Scientist: The target is a pyocin knob domain-containing protein from Corynebacterium, possibly just one domain of it: MGLRKISEPITTLEQGVDLDTITTTGVYHQNYNVNTSLDLNYPVTSAGLLEVHTPENGAMIYQRYTAFKSGNAFYRGRYMGKWYPWRKILTD

The starting design is a nanobody: QVQLVESGGGLVQAGGSLRLSCAASGSISRFYVVGWYRQAPGKQRELVAAINRIDTIEYADSVKGRFTLSRDNAKNTVYLQMNSLKPEDTAVYYCNVRDRTSYWGQGTQVTVSS

Folding the sequences together gives this model.
Amino acid sequence: MGLRKISEPITTLEQGVDLDTITTTGVYHQNYNVNTSLDLNYPVTSAGLLEVHTPENGAMIYQRYTAFKSGNAFYRGRYMGKWYPWRKILTD
Amino acid sequence: QVQLVESGGGLVQAGGSLRLSCAASGSISRFYVVGWYRQAPGKQRELVAAINRIDTIEYADSVKGRFTLSRDNAKNTVYLQMNSLKPEDTAVYYCNVRDRTSYWGQGTQVTVSS
Repeated sequence: MGLRKISEPITTLEQGVDLDTITTTGVYHQNYNVNTSLDLNYPVTSAGLLEVHTPENGAMIYQRYTAFKSGNAFYRGRYMGKWYPWRKILTD
Repeated sequence: QVQLVESGGGLVQAGGSLRLSCAASGSISRFYVVGWYRQAPGKQRELVAAINRIDTIEYADSVKGRFTLSRDNAKNTVYLQMNSLKPEDTAVYYCNVRDRTSYWGQGTQVTVSS
């Protein structure tokens, strides 16, 4: 039986998880700065919240990352199998 | 195709300083991440310092406060200033740049004597 949730719990990103591999629509969080790394394709080395949206059966993937302490937000997309680089959402 | 030319390695006494340079054959601003890794004998290659296109800089805990990563996009060069060097910093240091593909330099030896 398939269940449709009205709201989903936030999934914890474990140590060693590369954000390039997070391609399923959902909300994910990284609790610890030490688990972030540029080698894991995080935009910053700060704990935060990752939002992923996958319209078109995963042909396009959108990621947004909000750093916990600073509140800075970053975004990127994947199209035709290629990730584009993170960009910072500029605020005052 | 990208070529990376590393320089600045050598033998130095503990407490001393070295500055590593990595000159790229093309624009370094195109790469998503650029930085330095090192590998000591019998150990796995480890991150030393890296910077992405939005200027996030990551340092290994063992080098924080002693090493400084910088880049000069006009010269297509990445620098690693290494101060207060310790014998445990002895390793081959590799320049790395990546987009979809990772490109590595040939390595430059840094040897820190006690």

With each chain numbered sequentially, not by an antibody scheme, how does it sit?

Colleague: Every structure and effect here comes from prediction, with no binding measured. The nanobody rests mostly on target loops. In CDR2, its N52, T56 and E58 gather around the target's S37, L38 and P43, while its I54 nestles among P43, F74, W86 and R87. Framework Y37 and CDR3's R98 engage the target's D39. The binder's Y32 and R53 lie against the target's P85, and its R100 is close to the target's like-charged K82.

Scientist: What happens in a mutant with the binder changes Y32I, I54V and R98N?

Colleague: It is predicted to weaken binding greatly, and no reliable pose emerges. In the parent, meaning the best design so far, Y32 hydrogen-bonds to the target's W83 backbone, I54 fills a hydrophobic patch and R98 forms a salt bridge with D39. All three side chains shrink, so the blame can't be assigned.

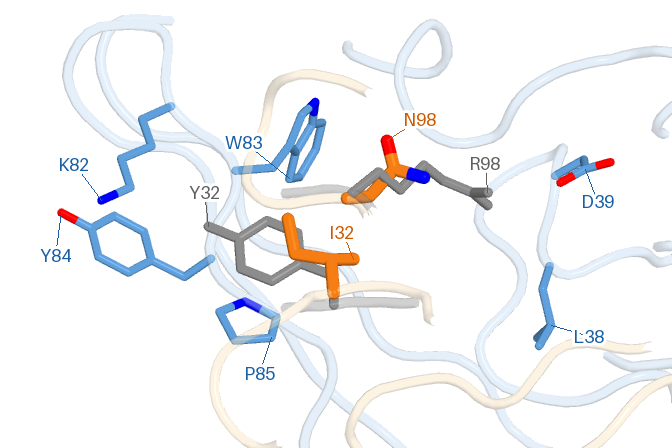
Y32I and R98N overlaid on the parent's pose near target D39, W83 and P85, with old side chains gray, new ones orange and target residues blue. Only one of the repeated predictions is pictured each time, with dashes for its possible hydrogen bonds; the discussion ignores those that don't recur across predictions.

Scientist: What about Y32M, T56W and E58T?

Colleague: That mutant is far inferior by the score, with its placement uncertain. The parent's T56 hydrogen-bonds to the target's P43 backbone, and E58 to S37 and the L38 backbone. Tryptophan may crowd the first site and threonine fall short at the second, but neither is separated from losing the Y32 ring.

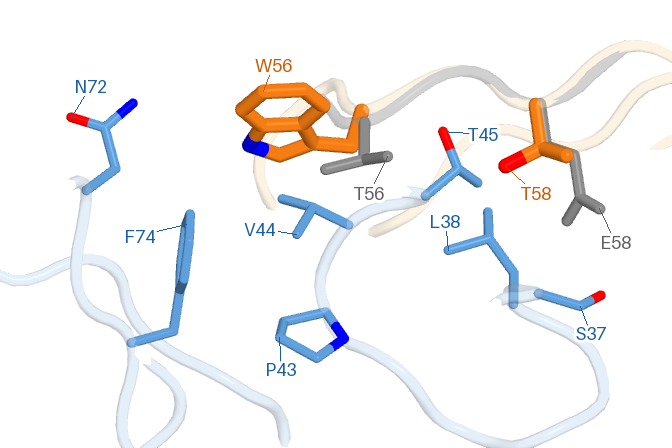
T56W and E58T overlaid on the parent's pose near target S37, L38 and P43.

Scientist: And I54P alone?

Colleague: Expect a much weaker binder, with no dependable pose. Isoleucine reaches the target's P43, F74, W86 and R87. Proline has less reach and constrains the backbone, which could distort CDR2.

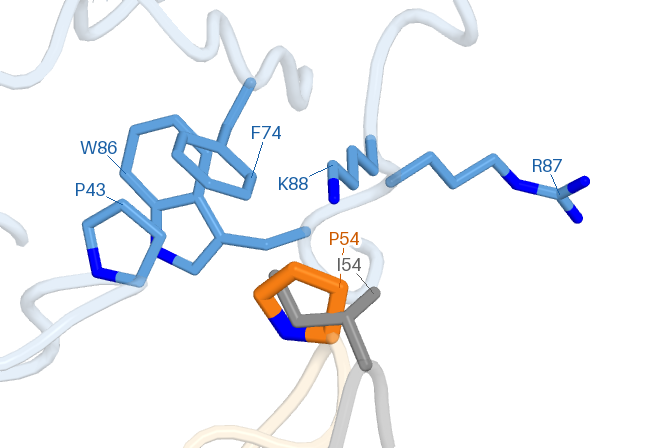
I54P overlaid on the parent's pose near target P43, F74 and W86.

Scientist: How does N52I fare, in the same loop?

Colleague: Predicted binding weakens sharply, and the complex becomes uncertain. N52 lies against the target's L38 and hydrogen-bonds to the P43 backbone. Isoleucine might suit a leucine neighbour, but its side chain cannot form that bond.

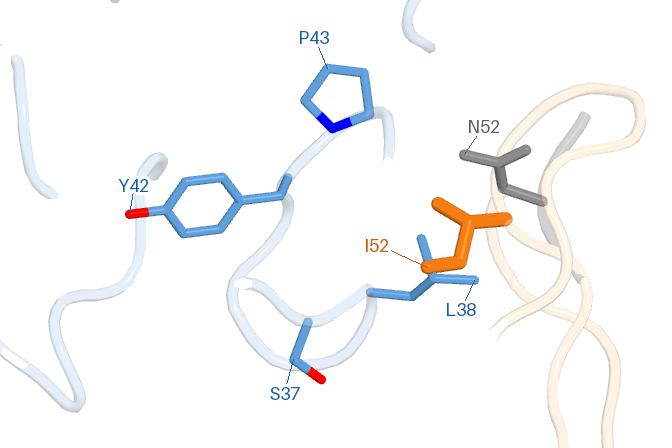
N52I overlaid on the parent's pose near target L38 and P43.

Scientist: What does R53K do?

Colleague: It is predicted to strengthen binding, and this mutant becomes the parent. Lysine keeps the positive charge and rests on the target's P85 just as arginine does, so the contacts at this position don't explain the gain.

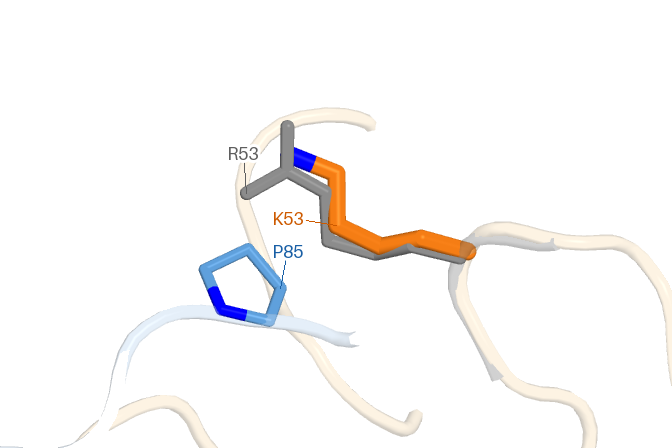
R53K beside target P85.

Scientist: With K53 in place, what about I57D?

Colleague: By the score it is far inferior, and no convincing pose appears. I57 has no consistent contact with the target, so any cause is probably indirect. Aspartate might unsettle the CDR2 stretch that positions T56 and E58.

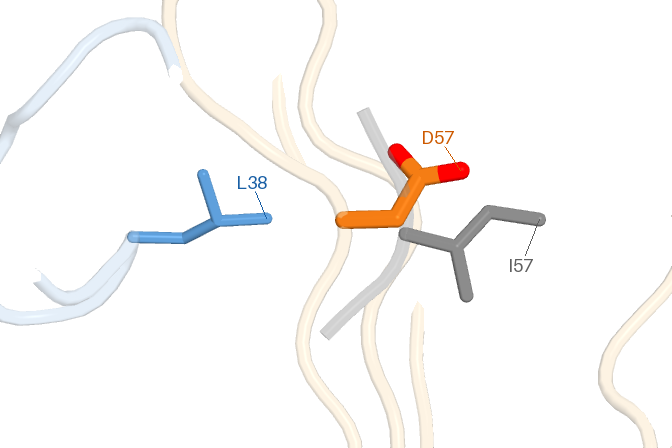
I57D overlaid on the parent's pose near target L38.

Scientist: And S102R, in CDR3?

Colleague: Predicted binding is essentially unchanged, so the parent keeps serine. S102 makes no lasting target contact, whereas arginine forms a salt bridge with the target's D39, and the binder's R98 gains a hydrogen bond to N41. Extra contacts need not bring a net benefit, perhaps here because D39 already has partners.

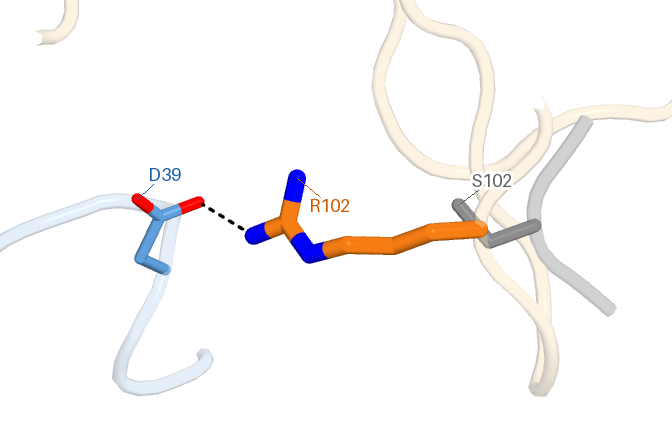
S102R beside target D39.

Scientist: Suppose I54P, I57D and R100G come together?

Colleague: The mutant is expected to be a far weaker binder and has no trustworthy pose. In this parent, R100 touches the target's K82 and hydrogen-bonds to the W83 backbone. Glycine removes that side chain, but the other two changes are each damaging alone, so this says little about position 100.

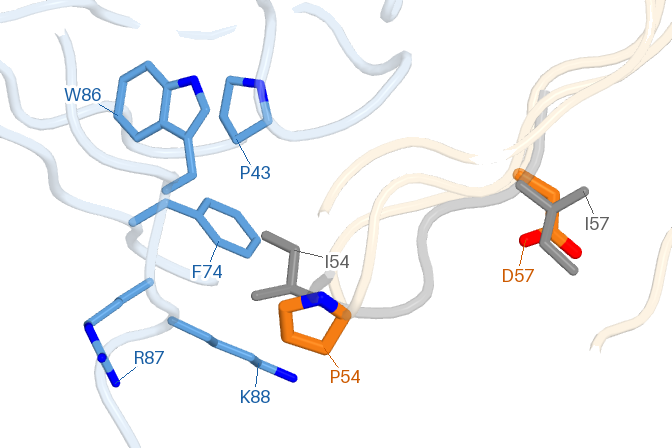
I54P and I57D overlaid on the parent's pose near target P43, F74 and W86.

Scientist: What of Y32L, N52L and E58W?

Colleague: Together they are predicted to weaken binding severely, leaving the arrangement unresolved. The parent's side chains hydrogen-bond to the target at W83, P43, S37 and L38. The hydrophobic replacements probably leave polar groups without partners, though their separate effects are hidden.

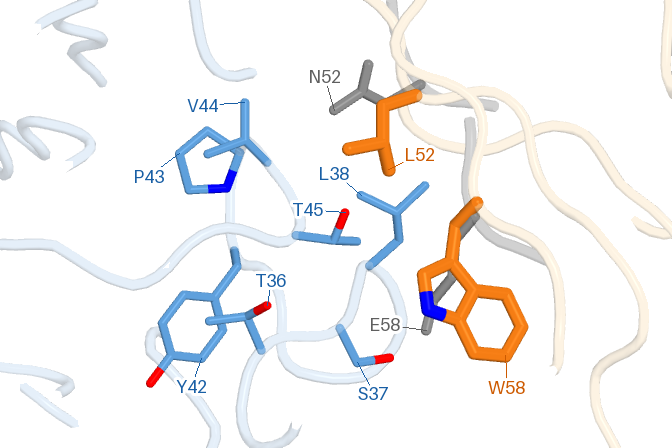
E58W and N52L overlaid on the parent's pose near target S37, L38 and P43.

Scientist: How about Y32R, I51M and R98L?

Colleague: This mutant is much inferior by the score and cannot be placed with confidence. Y32 gives up an aromatic ring against the target's Y84 and P85, and leucine at 98 cannot pair with D39. I51, in CDR2, only grazes L38. Any of the three could contribute.

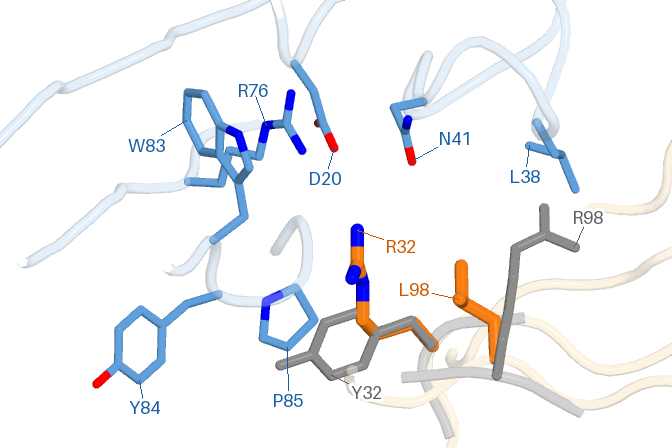
Y32R and R98L overlaid on the parent's pose near target L38, Y84 and P85.

Scientist: And Y32V, I54W and R98I?

Colleague: Again a far weaker binder is expected, with no settled pose. Tryptophan may be too large for the space beside the target's F74 and W86. But Y32's ring and R98's charge disappear too, so this doesn't establish a size limit at 54.

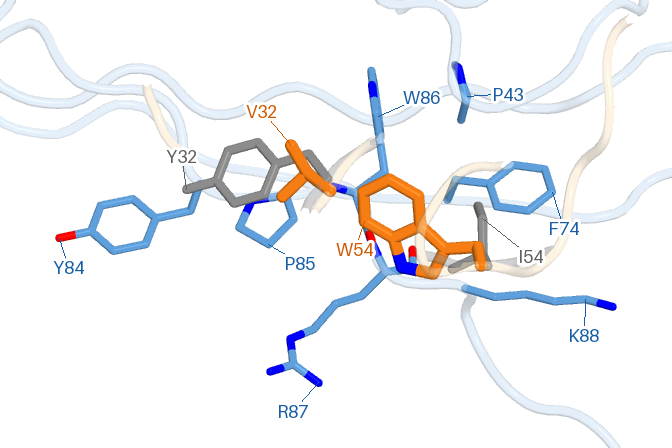
I54W and Y32V overlaid on the parent's pose near target F74, P85 and W86.

Scientist: What does T56S do by itself?

Colleague: It is predicted to weaken binding drastically, and the pose becomes unreliable. T56 hydrogen-bonds to the target's P43 backbone and sits against L38 and V44. Serine keeps the hydroxyl but lacks the methyl, which suggests the methyl supplies close packing or holds the hydroxyl in position.

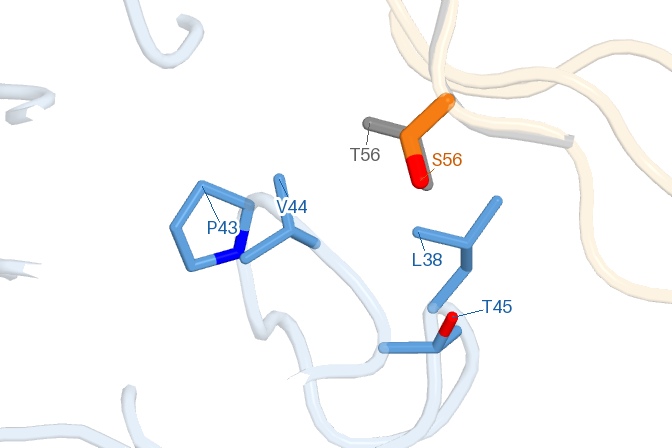
T56S overlaid on the parent's pose near target L38, P43 and V44.

Scientist: What about I54P alone, now that the parent has K53?

Colleague: It is far inferior by the score here too, again without a credible pose. The neighbouring lysine doesn't compensate for replacing the isoleucine that meets the target's P43, F74, W86 and R87.

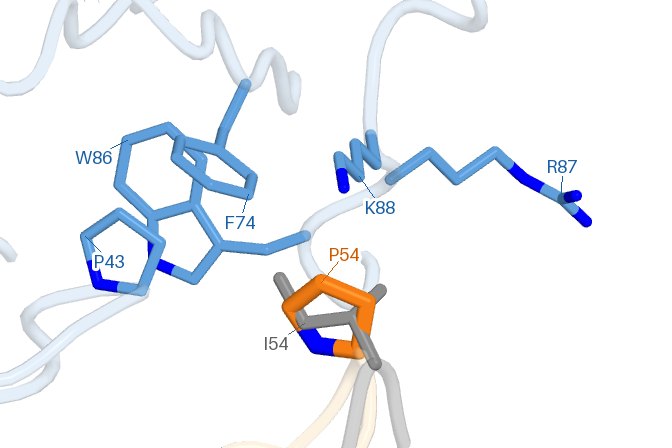
I54P overlaid on the parent's pose near target F74, W86 and R87.

Scientist: And N52L as a single change?

Colleague: The expectation is a much weaker binder, with its position in doubt. Leucine is close to asparagine in shape but has no amide to bond with the target's P43 backbone. Taken with N52I, this suggests that the polar group matters.

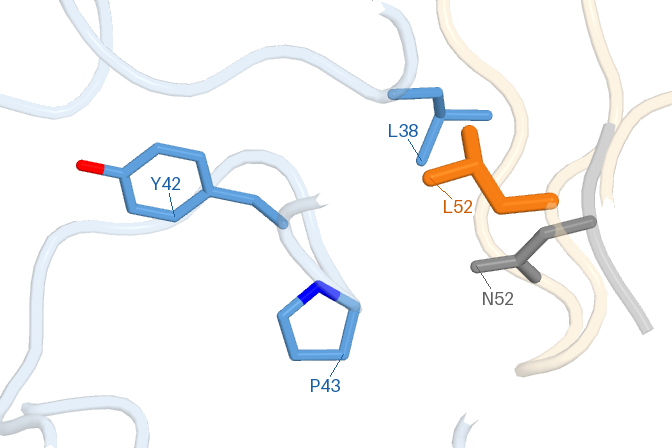
N52L overlaid on the parent's pose near target L38, Y42 and P43.

Scientist: What happens with R98G?

Colleague: Predicted binding weakens greatly, and no firm pose remains. Glycine can make neither arginine's salt bridge with the target's D39 nor its hydrogen bond to the L38 backbone, and it may loosen CDR3. Losing R98 could therefore be enough to explain the earlier combinations that replace it.

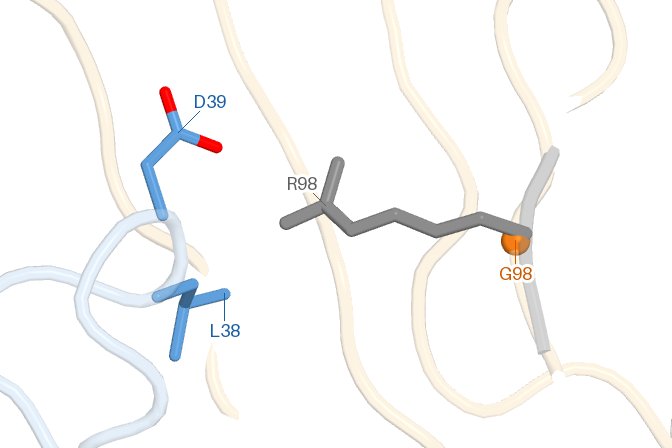
R98G overlaid on the parent's pose near target L38 and D39.

Scientist: How do A50G, N52V and R100I fare together?

Colleague: They are far inferior by the score, and the docking is uncertain. A50 brushes the target's L38, and R100 bonds to the W83 backbone. Valine at 52 lacks the amide, like the other replacements there, so it is a plausible cause, though not an isolated one.

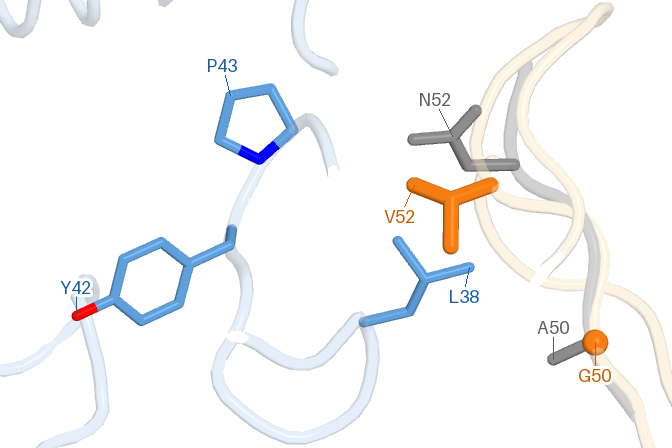
N52V and A50G overlaid on the parent's pose near target L38 and P43.

Scientist: And A50G without the other two?

Colleague: It is predicted to weaken binding, though less dramatically. Both alanine and glycine just skim the target's L38, so the contacts reveal little. The methyl may help fill space or stiffen the start of CDR2.

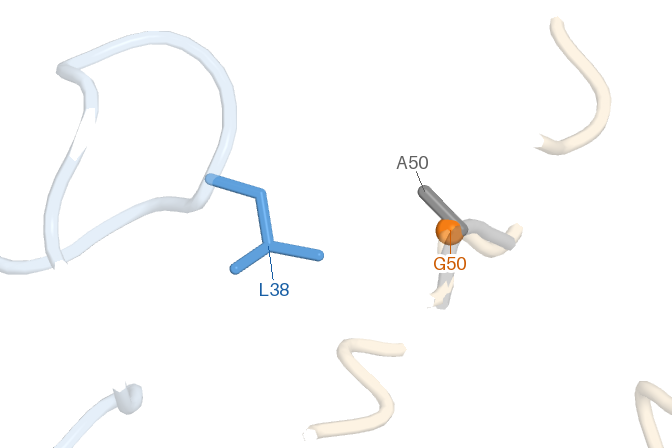
A50G beside target L38.

Scientist: What about T56A, R98F and R100G?

Colleague: That is expected to be a much weaker binder, with no clear pose. It strips the groups that bond to the target's P43, L38, D39 and W83. Single changes at 56 and 98 are already costly, so the effect of R100G stays obscured.

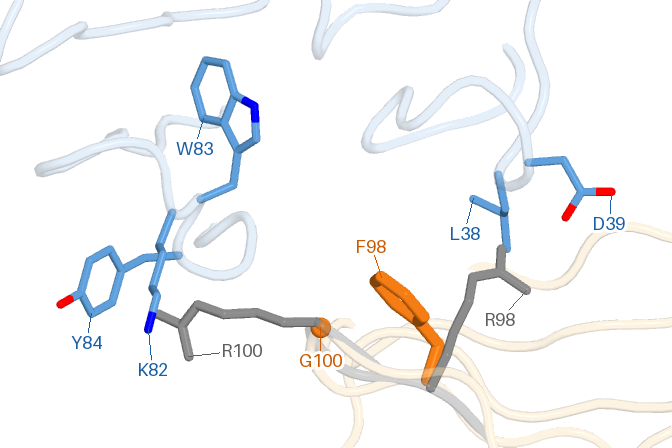
R98F and R100G overlaid on the parent's pose near target L38, D39 and W83.

Scientist: And D55G, R100G and S102R?

Colleague: These are predicted to strengthen binding greatly, and the mutant becomes the parent. R102 adds a salt bridge with the target's D39 and a hydrogen bond to its backbone. G100 only grazes W83, giving up arginine's bond there and its contact with K82. Position 55, in CDR2, has no regular target contact before or after.

Elsewhere, the binder's A50 settles against L38, while Y32 loses its bond to W83, K53 leaves P85 and I54 leaves R87. Removing a positive charge near K82 may ease repulsion, and G55 may relax the CDR2 turn. S102R alone is neutral, so the gain appears to need at least one of the glycines, but we can't say which.

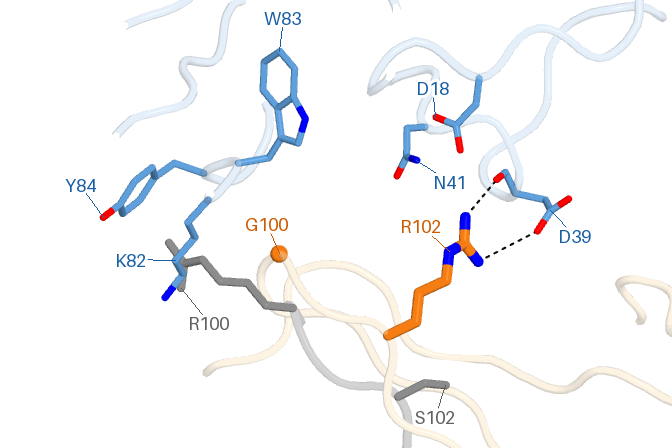
R100G and S102R near target D39, K82 and W83.

Scientist: Which design is best overall?

Colleague: The one carrying R53K, D55G, R100G and S102R. It has a confidently modelled interface and is expected to be a far stronger binder than the start: QVQLVESGGGLVQAGGSLRLSCAASGSISRFYVVGWYRQAPGKQRELVAAINKIGTIEYADSVKGRFTLSRDNAKNTVYLQMNSLKPEDTAVYYCNVRDGTRYWGQGTQVTVSS

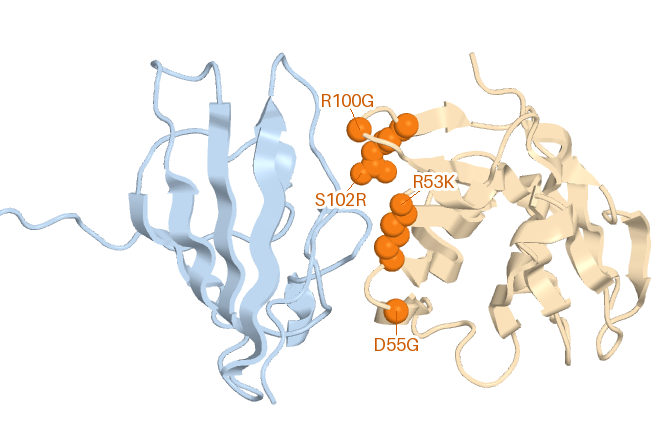
The final complex, with the target pale blue, the binder pale orange and side chains that differ from the start as orange spheres.

Scientist: So what does this target want from a binder?

Colleague: The predictions favor a precise CDR2 fit along the target's loop from S37 to T45. Keep the binder's N52 amide and T56's hydroxyl and methyl by the P43 backbone, A50 against L38, and hydrophobic I54 against P43, F74 and W86. Keep R98, which in the final model bonds to the L38 backbone and N41, with Y37 and R102 engaging D39.

Aromatic Y32 against Y84 and P85, and polar E58 by S37, also look worth retaining, although neither is changed alone. Lysine is favored at 53, and glycines at 55 and 100 are favored as a set with R102. Avoid hydrophobic replacements at 52, proline at 54, aspartate at 57 and trimming the side chains at 50, 56 or 98.